# Antibody Fv changes against a HigB family toxin

The target is a bacterial HigB family toxin from a type II toxin-antitoxin system.

Target sequence: MHIVSLKTLRTYWETHPDAEQPLHSWYAIAKHSQWKAPSDIKAVYRSASFVGKNRVVFNIKGNTYRLIVAVEYGKGRMFIRFVGTPAEYDRIDAETI

Starting antibody Fv, with heavy and light chains each numbered sequentially: VH: QVQLQESGPGLVKPSETLSLTCTVSGFSVSDNFLHWVRQAPGKGLEWLGVIYPDLDTDYNTPFTSRLTISVDTSKNQFSLKLSSVTAADTAVYYCARETFSYLEHWGQGTLVTVSS VL: EIVLTQSPDFQSVTPKEKVTITCRASQSVNRYLHWYQQKPDQSPKLLIKHATESASGIPSRFSGSGSGTDFTLTINSLEAEDAATYYCQQYFKGTSTFGQGTKLEIK

Predicted complex (target, then binder):
Amino acid sequence: MHIVSLKTLRTYWETHPDAEQPLHSWYAIAKHSQWKAPSDIKAVYRSASFVGKNRVVFNIKGNTYRLIVAVEYGKGRMFIRFVGTPAEYDRIDAETI
Amino acid sequence: QVQLQESGPGLVKPSETLSLTCTVSGFSVSDNFLHWVRQAPGKGLEWLGVIYPDLDTDYNTPFTSRLTISVDTSKNQFSLKLSSVTAADTAVYYCARETFSYLEHWGQGTLVTVSS
Amino acid sequence: EIVLTQSPDFQSVTPKEKVTITCRASQSVNRYLHWYQQKPDQSPKLLIKHATESASGIPSRFSGSGSGTDFTLTINSLEAEDAATYYCQQYFKGTSTFGQGTKLEIK
């Protein structure tokens, strides 16, 4: 998958150091994957949630962080929309952020 | 074995573009944060910039108008171009691979002299 | 722009002495402060990562401390091979900077 923007992840882990290695590991897997449908993601990330507008919510470092991406399956692209704690996630709309 | 090797002309004329290539082995340029650092003779280290795995870049502020860092994935190389050089750009140039914000692996460095 | 100021710029030291080098950041860099050793005509070598963690293969006499704005590199029993220039580096907010360097020479 082509992922935009890794800078968003870096900005987050610079203030949350325990997220750095988990987010880097997620990026490495996603970049080298060819996910064409939600089932392909679910096969690797069984705890992933699928919300409207082709968005996926990943659990990072167990339940410590949430990562929201918008997926263009046909183009093999992913757009990072949000990374934060569950409390921060509860304050946003996963479909529109 | 992780290795980085700088290459390019050792002499560049003032006002021209300095162009260097870093050839890497033991890792992919497309999966790594890749940096350029320079050191003027007898001076300290100066960070120039980084290219991200998604090809985004950050440049040190004085160089934003003159510096380009790019990747050639087919050759497993990344490159530096510094335009409009002066004698102040004379330095040893290093390429480096980042691991979690620190520069773990360095090339041997190449001296570039800017002179008429 | 985060400026790193090292102290001292230069120190002449006797083997087996304890050496302390400081690095002050103009604003917080959290733990994203790293130390490098550079010997003449060589590339920099990573010593300490994330302020306190030794890099692979680094002798135990090297240690790092601090967080935020004030950082220290300590050499607990200086050896002759430790004669070098030492740099701190931060990479916290999009751009990286190095300190000006500290040169250690053996008396």
């Amino acid at each position: 998958m082509h992922i935009v923007s890794l800078k968003t992840l870096r900005t987050y882990w610079e203030t949350h150091p325990d997220a750095e290695q988990p987010l880097h590991s997620w990026y490495a897997i996603a970049k080298h994957s060819q996910w064409k449908a939600p089932s392909d993601i679910k096969a690797v990330y069984r705890s992933a949630s699928f919300v409207g507008k082709n968005r996926v919510v990943f659990n990072i470092k167990g339940n410590t962080y949430r990562l929201i991406v918008a997926v263009e399956y046909g183009k093999g692209r992913m757009f990072i929309r949000f990374v934060g704690t569950p409390a921060e996630y509860d304050r946003i709309d996963a479909e529109t952020i | 074995q992780v290795q980085l090797q700088e290459s390019g002309p050792g002499l560049v004329k003032p006002s021209e573009t300095l162009s260097l290539t870093c050839t890497v082995s033991g890792f992919s340029v497309s999966d790594n944060f890749l940096h350029w650092v320079r050191q003027a003779p007898g001076k300290g280290l100066e960070w120039l910039g980084v290219i991200y795995p998604d090809l985004d870049t950050d440049y040190n502020t004085p160089f934003t108008s003159r510096l380009t860092i790019s990747v050639d994935t087919s050759k497993n190389q990344f490159s530096l171009k510094l335009s409009s050089v002066t004698a102040a750009d004379t330095a040893v140039y290093y390429c480096a691979r980042e691991t979690f914000s620190y520069l773990e692996h360095w090339g041997q460095g190449t001296l570039v002299t800017v002179s008429s | 722009e985060i400026v790193l100021t090292q102290s001292p710029d230069f120190q002449s030291v006797t083997p087996k002495e304890k050496v302390t080098i400081t690095c002050r950041a103009s604003q917080s860099v959290n733990r994203y402060l790293h130390w490098y050793q550079q010997k003449p005509d060589q590339s920099p070598k990573l010593l300490i990562k994330h302020a306190t963690e030794s890099a692979s293969g680094i002798p135990s006499r090297f240690s790092g401390s601090g967080s935020g704005t004030d950082f220290t590199l300590t050499i607990n029993s200086l050896e002759a091979e430790d004669a070098a220039t030492y740099y701190c580096q931060q990479y916290f907010k999009g751009t990286s900077t190095f300190g000006q360097g500290t040169k250690l020479e053996i008396k």

All structures here are computed models, and the binding outcomes are predicted from them rather than measured.

1. Does the heavy Asp56 to Gln mutant bind less well than the starting design? Yes, it is predicted to bind less well, so the starting design remains the template, the best design so far. Heavy Asp56, in CDR-H2, forms a salt bridge with target Lys7. The mutant has no reliable modelled pose, but Gln is neutral, so losing the charge pair is a likely cause.

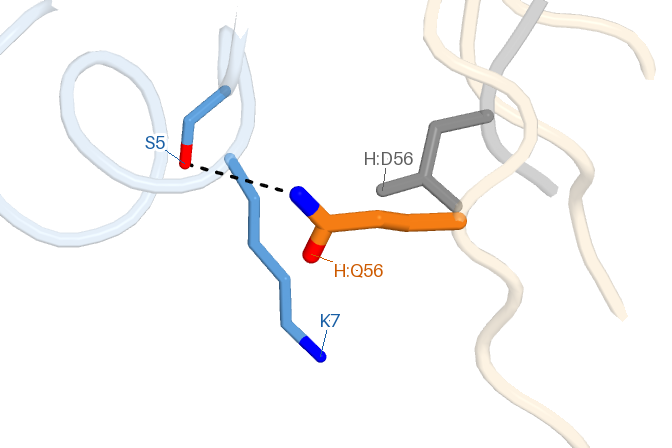
Heavy Asp56 to Gln near target Ser5 and Lys7, with the old side chain gray, the new one orange and target residues blue. In every panel, a dashed line is a polar contact in that particular model; the text goes by what most predictions agree on, which may be fewer bonds.

2. What is the expected outcome of heavy Phe33 to Tyr? Binding is likely impaired relative to the template. This CDR-H1 ring rests against target Leu6 and Trp13. Tyr adds a hydroxyl that needs room and a hydrogen-bond partner, which this nonpolar patch may not offer, though the mutant's own contacts are uncertain.

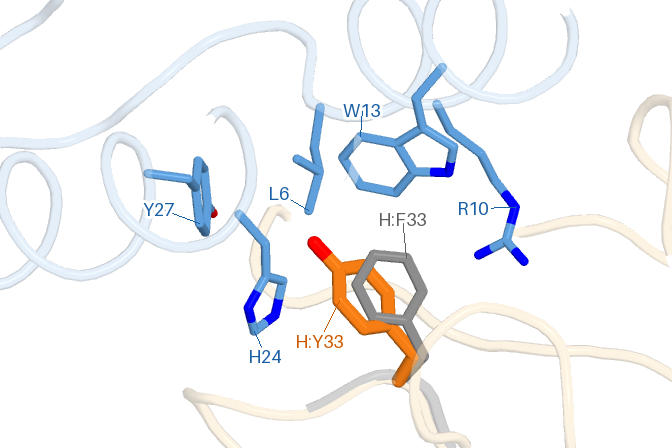
Heavy Phe33 to Tyr, laid onto the template's pose, with target Leu6, Arg10, Trp13, His24 and Tyr27.

3. What do heavy Pro53 to Trp and heavy Ser101 to Glu together do to binding? They are predicted to impair it. Heavy Pro53, in CDR-H2, sits against target Leu6 and Tyr27 and makes a backbone hydrogen bond to target Lys31. Heavy Ser101, in CDR-H3, only grazes target Arg10. The mutant cannot be placed with confidence. A bulky Trp may crowd the site or reshape the loop, but the two changes cannot be judged separately.

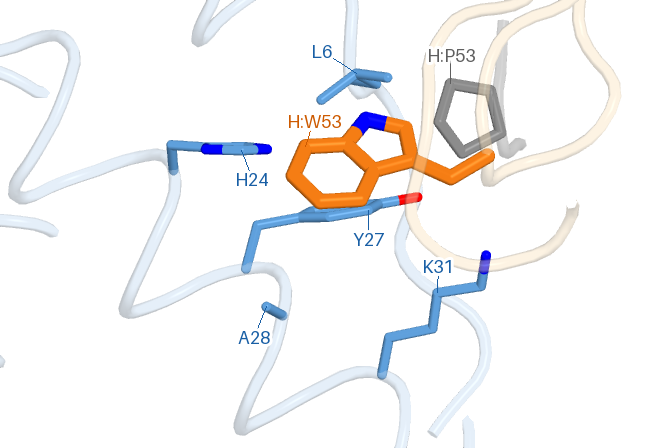
Heavy Pro53 to Trp with target Leu6, His24, Tyr27, Ala28 and Lys31.

4. What is the verdict on light Tyr91 to Gly? Unfavourable, with weaker predicted binding. In the template, this CDR-L3 ring lies against target Arg10. No dependable pose emerges for the mutant, but Gly removes the whole side chain, probably leaving the arginine less supported and the loop looser.

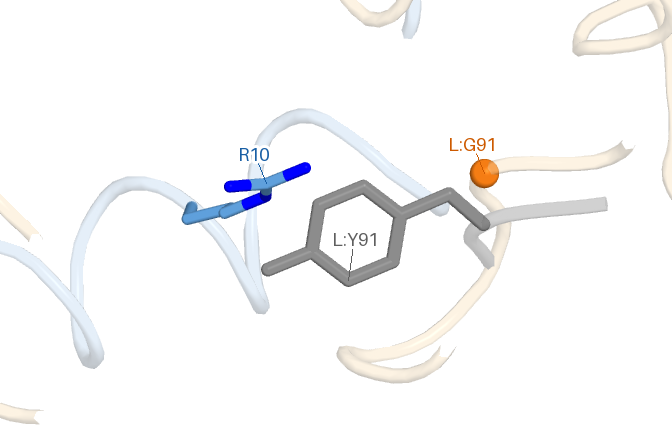
Light Tyr91 to Gly beside target Arg10.

5. Should we worry that light Arg31 to Lys might spoil binding? No, it is predicted to leave binding about the same, and the template stays as it is. Light Arg31, in CDR-L1, just brushes target Pro17, whereas Lys packs against it. Elsewhere, heavy Thr57 gains a backbone hydrogen bond to target Lys7. These contacts bring no clear benefit, perhaps because one long, positive side chain has simply replaced another.

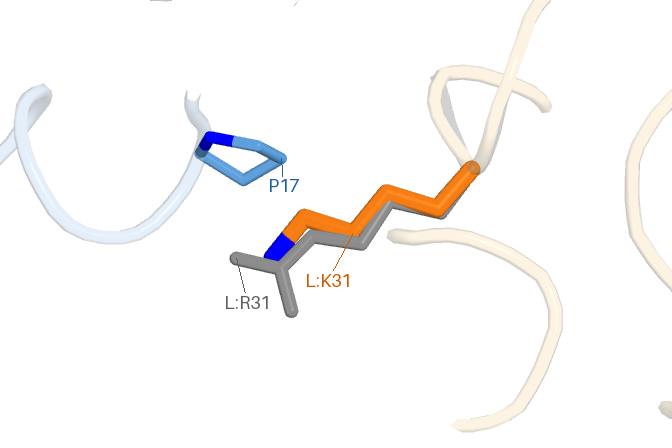
Light Arg31 to Lys beside target Pro17.

6. What happens to binding with heavy Asp54 to Val and heavy Phe100 to His? It is expected to go down. Heavy Asp54, in CDR-H2, hydrogen-bonds to the backbone of target Leu6, while heavy Phe100, in CDR-H3, lies across target Glu20, Gln21 and His24. The Val side chain cannot make that bond, and His is smaller and more polar than Phe. Either could be responsible, and the mutant's model is too uncertain to say more.

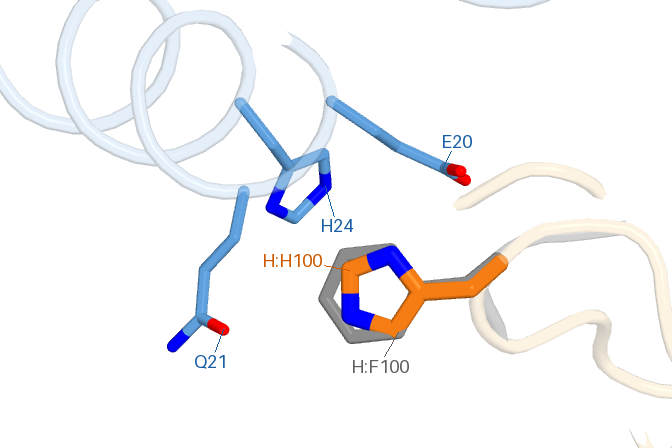
Heavy Phe100 to His, laid onto the template's pose, with target Glu20, Gln21 and His24.

7. Does the heavy Pro53 to Glu mutant bind less well than the template? Yes, its computed binding is weaker. Pro offers target Leu6 and Tyr27 a compact, nonpolar ring and also restrains CDR-H2. Although the new contacts are unresolved, a flexible, charged Glu plausibly does both jobs poorly.

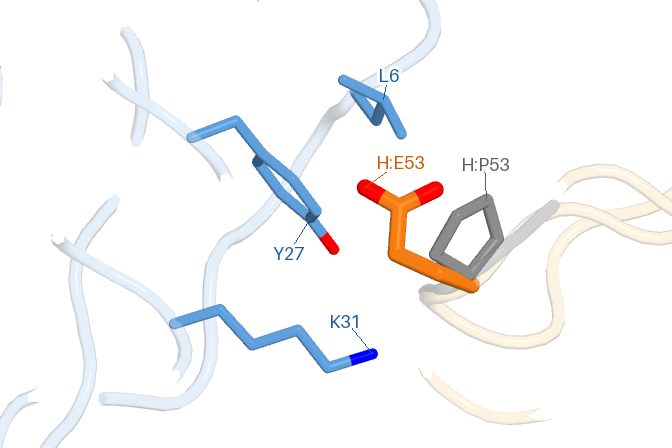
Heavy Pro53 to Glu, laid onto the template's pose, with target Leu6, Tyr27 and Lys31.

8. What outcome is expected from heavy Asp54 to Asn with light Tyr32 to Leu? Binding is likely worse than the template's. Light Tyr32, in CDR-L1, hydrogen-bonds to target Glu20 and the backbone of target Trp13, and leans on target Glu14. Leu has neither its ring nor its hydroxyl. Asn could in principle keep the bond from heavy Asp54 to the target Leu6 backbone, but it lacks the charge. With both changed at once and no trustworthy pose, neither can be singled out.

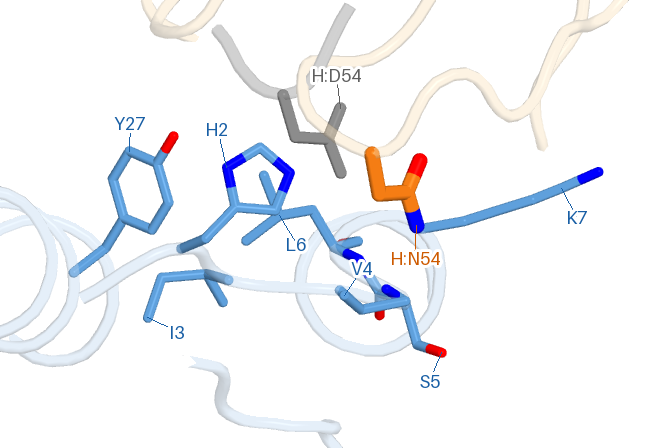
Heavy Asp54 to Asn with target His2 through Lys7, and Tyr27.

9. How do heavy Pro53 to Tyr and heavy Asp58 to Glu affect binding? In the prediction, they weaken it. Tyr puts a large ring where Pro fits against target Leu6 and Tyr27. Heavy Asp58, also in CDR-H2, forms a salt bridge with target Lys7, and Glu keeps the charge but extends its reach. Crowding or a misplaced charge could explain the result, though the model settles on no clear arrangement.

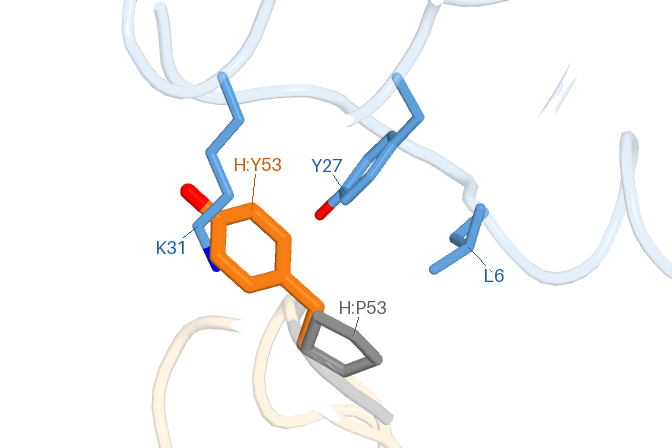
Heavy Pro53 to Tyr, laid onto the template's pose, with target Leu6, Tyr27 and Lys31.

10. What is the verdict on heavy Glu98 to Asp? Unfavourable, as modelled binding weakens. Heavy Glu98, in CDR-H3, makes a salt bridge with target Arg10. Asp carries the same charge on a side chain one carbon shorter. Its position is uncertain, but the result suggests that this pairing depends on reach as well as charge.

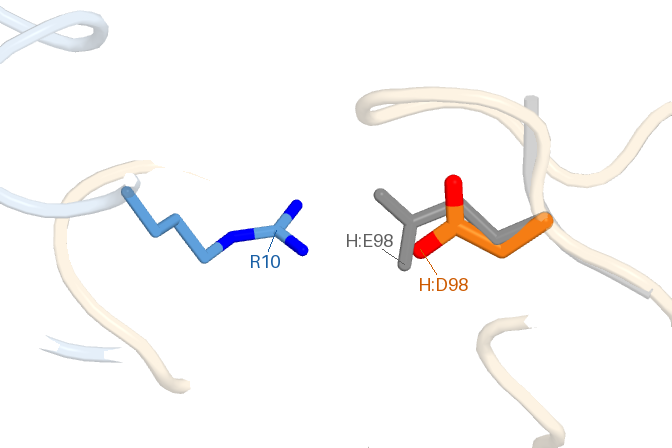
Heavy Glu98 to Asp, laid onto the template's pose, with target Arg10.

11. Is light His50 to Arg a cause for concern? Yes, binding is predicted to worsen. Light His50, in CDR-L2, makes only glancing contact with target Glu20. Arg might seem a natural partner for that acid, yet the mutant yields no convincing complex. The slight original contact does not explain the loss.

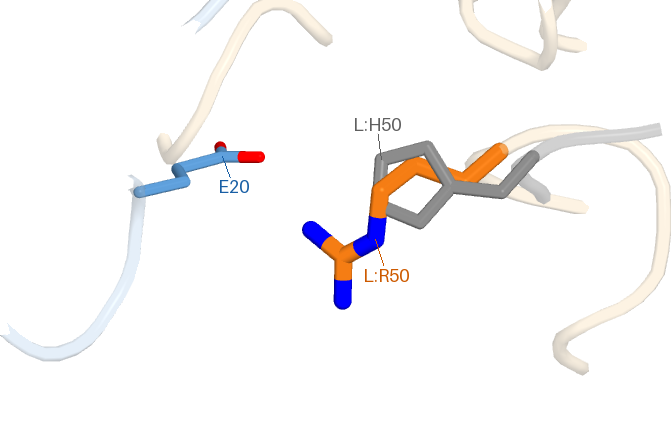
Light His50 to Arg beside target Glu20.

12. What happens to binding in the heavy Tyr52 to Leu mutant? It is predicted to fall. This CDR-H2 ring spans target Leu6, Lys7 and Arg10, and a flat aromatic face suits the long side chains of lysine and arginine. The smaller, branched Leu probably cannot cover the same surface, although its contacts cannot be read reliably.

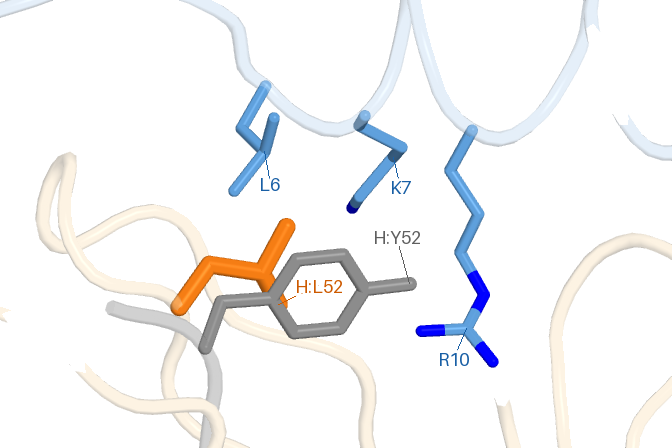
Heavy Tyr52 to Leu with target Leu6, Lys7 and Arg10.

13. Does the light Lys93 to Gly mutant bind less well than the template? No, it is predicted to bind far better, and it becomes the new template. Light Lys93, in CDR-L3, hardly meets target Glu14 despite their opposite charges. With Gly there, the backbone hydrogen-bonds to that glutamate. Shedding the side chain may let the loop approach more closely or take a shape that Lys disfavours.

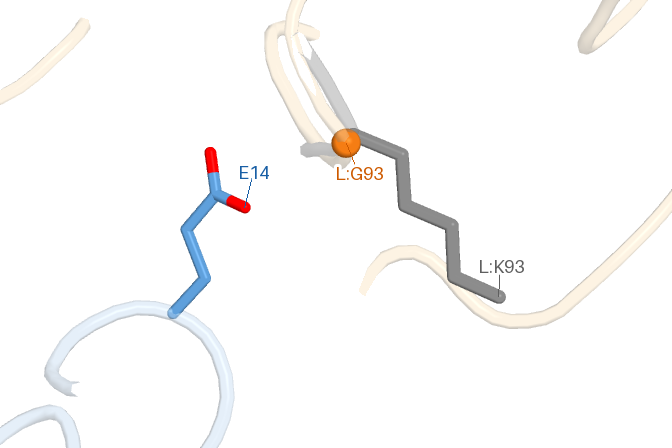
Light Lys93 to Gly beside target Glu14.

14. What is the expected outcome of adding light Arg31 to Ile? Binding is likely improved, and this mutant becomes the template. Light Arg31 by now packs against target Pro17, and Ile keeps that contact. A compact hydrophobic side chain may suit the proline ring better than the charged Arg or Lys, which fare alike in mutant 5. Hydrogen bonds also appear from heavy Tyr52 to target Arg10 and from heavy Ser101 to target Glu20, so part of the gain may be indirect.

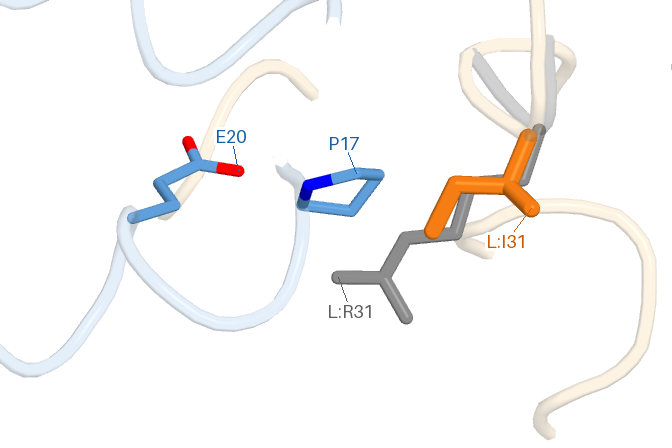
Light Arg31 to Ile with target Pro17 and Glu20.

15. What do heavy Ser30 to Gly and heavy Phe100 to Met do to binding? They are predicted to enhance it, and both are kept. Heavy Gly30, in CDR-H1, retains the backbone hydrogen bond to target Lys31. Heavy Met100 covers target Glu20, Gln21 and His24, just as Phe does. Flexible Met may fit this helix surface more closely, but the unchanged contacts do not explain the gain, and neither change is tested alone.

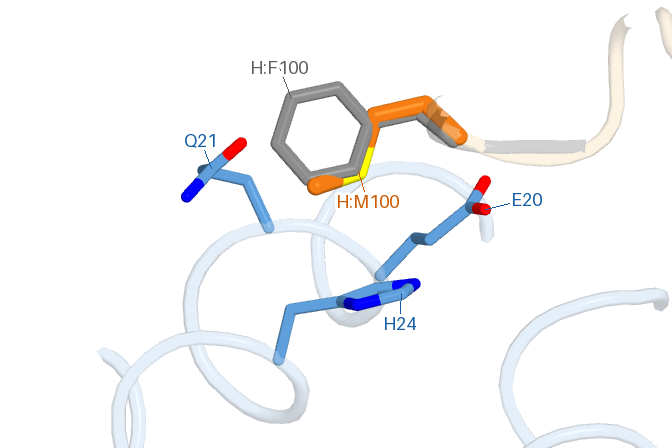
Heavy Phe100 to Met with target Glu20, Gln21 and His24.

Mutant 15 is the best design overall, carrying light Lys93 to Gly, light Arg31 to Ile, heavy Ser30 to Gly and heavy Phe100 to Met. It is predicted to bind far better than the starting design, and its interface is modelled with confidence.

Final sequence: VH: QVQLQESGPGLVKPSETLSLTCTVSGFSVGDNFLHWVRQAPGKGLEWLGVIYPDLDTDYNTPFTSRLTISVDTSKNQFSLKLSSVTAADTAVYYCARETMSYLEHWGQGTLVTVSS VL: EIVLTQSPDFQSVTPKEKVTITCRASQSVNIYLHWYQQKPDQSPKLLIKHATESASGIPSRFSGSGSGTDFTLTINSLEAEDAATYYCQQYFGGTSTFGQGTKLEIK

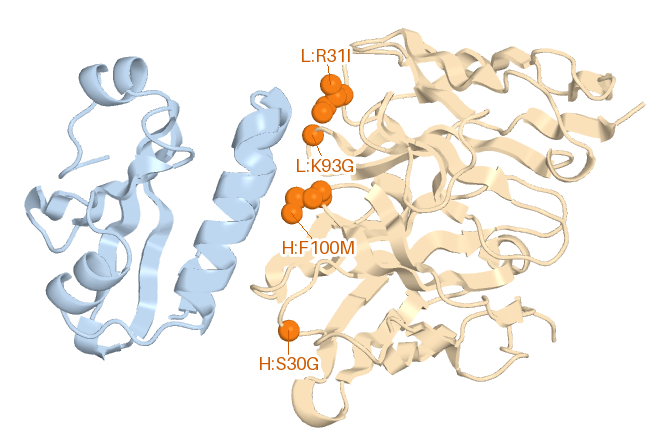
The whole final complex, with the target pale blue, the binder pale orange and side chains that differ from the start as orange spheres.

Around target Lys7 and Arg10, the predictions favour acids supported by aromatic rings. Heavy Asp56 and Asp58 pair with the lysine and heavy Glu98 with the arginine, while heavy Tyr52 and light Tyr91 supply packing. At target Leu6, they favour nonpolar heavy Phe33 and compact heavy Pro53, with heavy Asp54 bonding to the target's backbone.

From target Trp13 to His24, the favoured design combines hydrogen bonds with uncharged packing. Light Tyr32 provides both, light Gly93 offers its backbone to target Glu14, and heavy Ser101 bonds to target Glu20. Light Phe92, light Ile31 and heavy Met100 add hydrophobic surface. Farther along, heavy Gly30 and Asp31 hydrogen-bond to target Lys31 and His32, respectively.

The predictions argue against neutralising heavy Asp56, shortening heavy Glu98, removing the rings of heavy Tyr52 or light Tyr91, adding a hydroxyl to heavy Phe33, or putting an acid at heavy Pro53. Large rings at heavy Pro53 and replacements of heavy Asp54 or light Tyr32 also look risky, though only from paired changes. Nor does a nearby target acid always call for a positive partner, since the predictions prefer His to Arg at light position 50 and Gly to Lys at light position 93.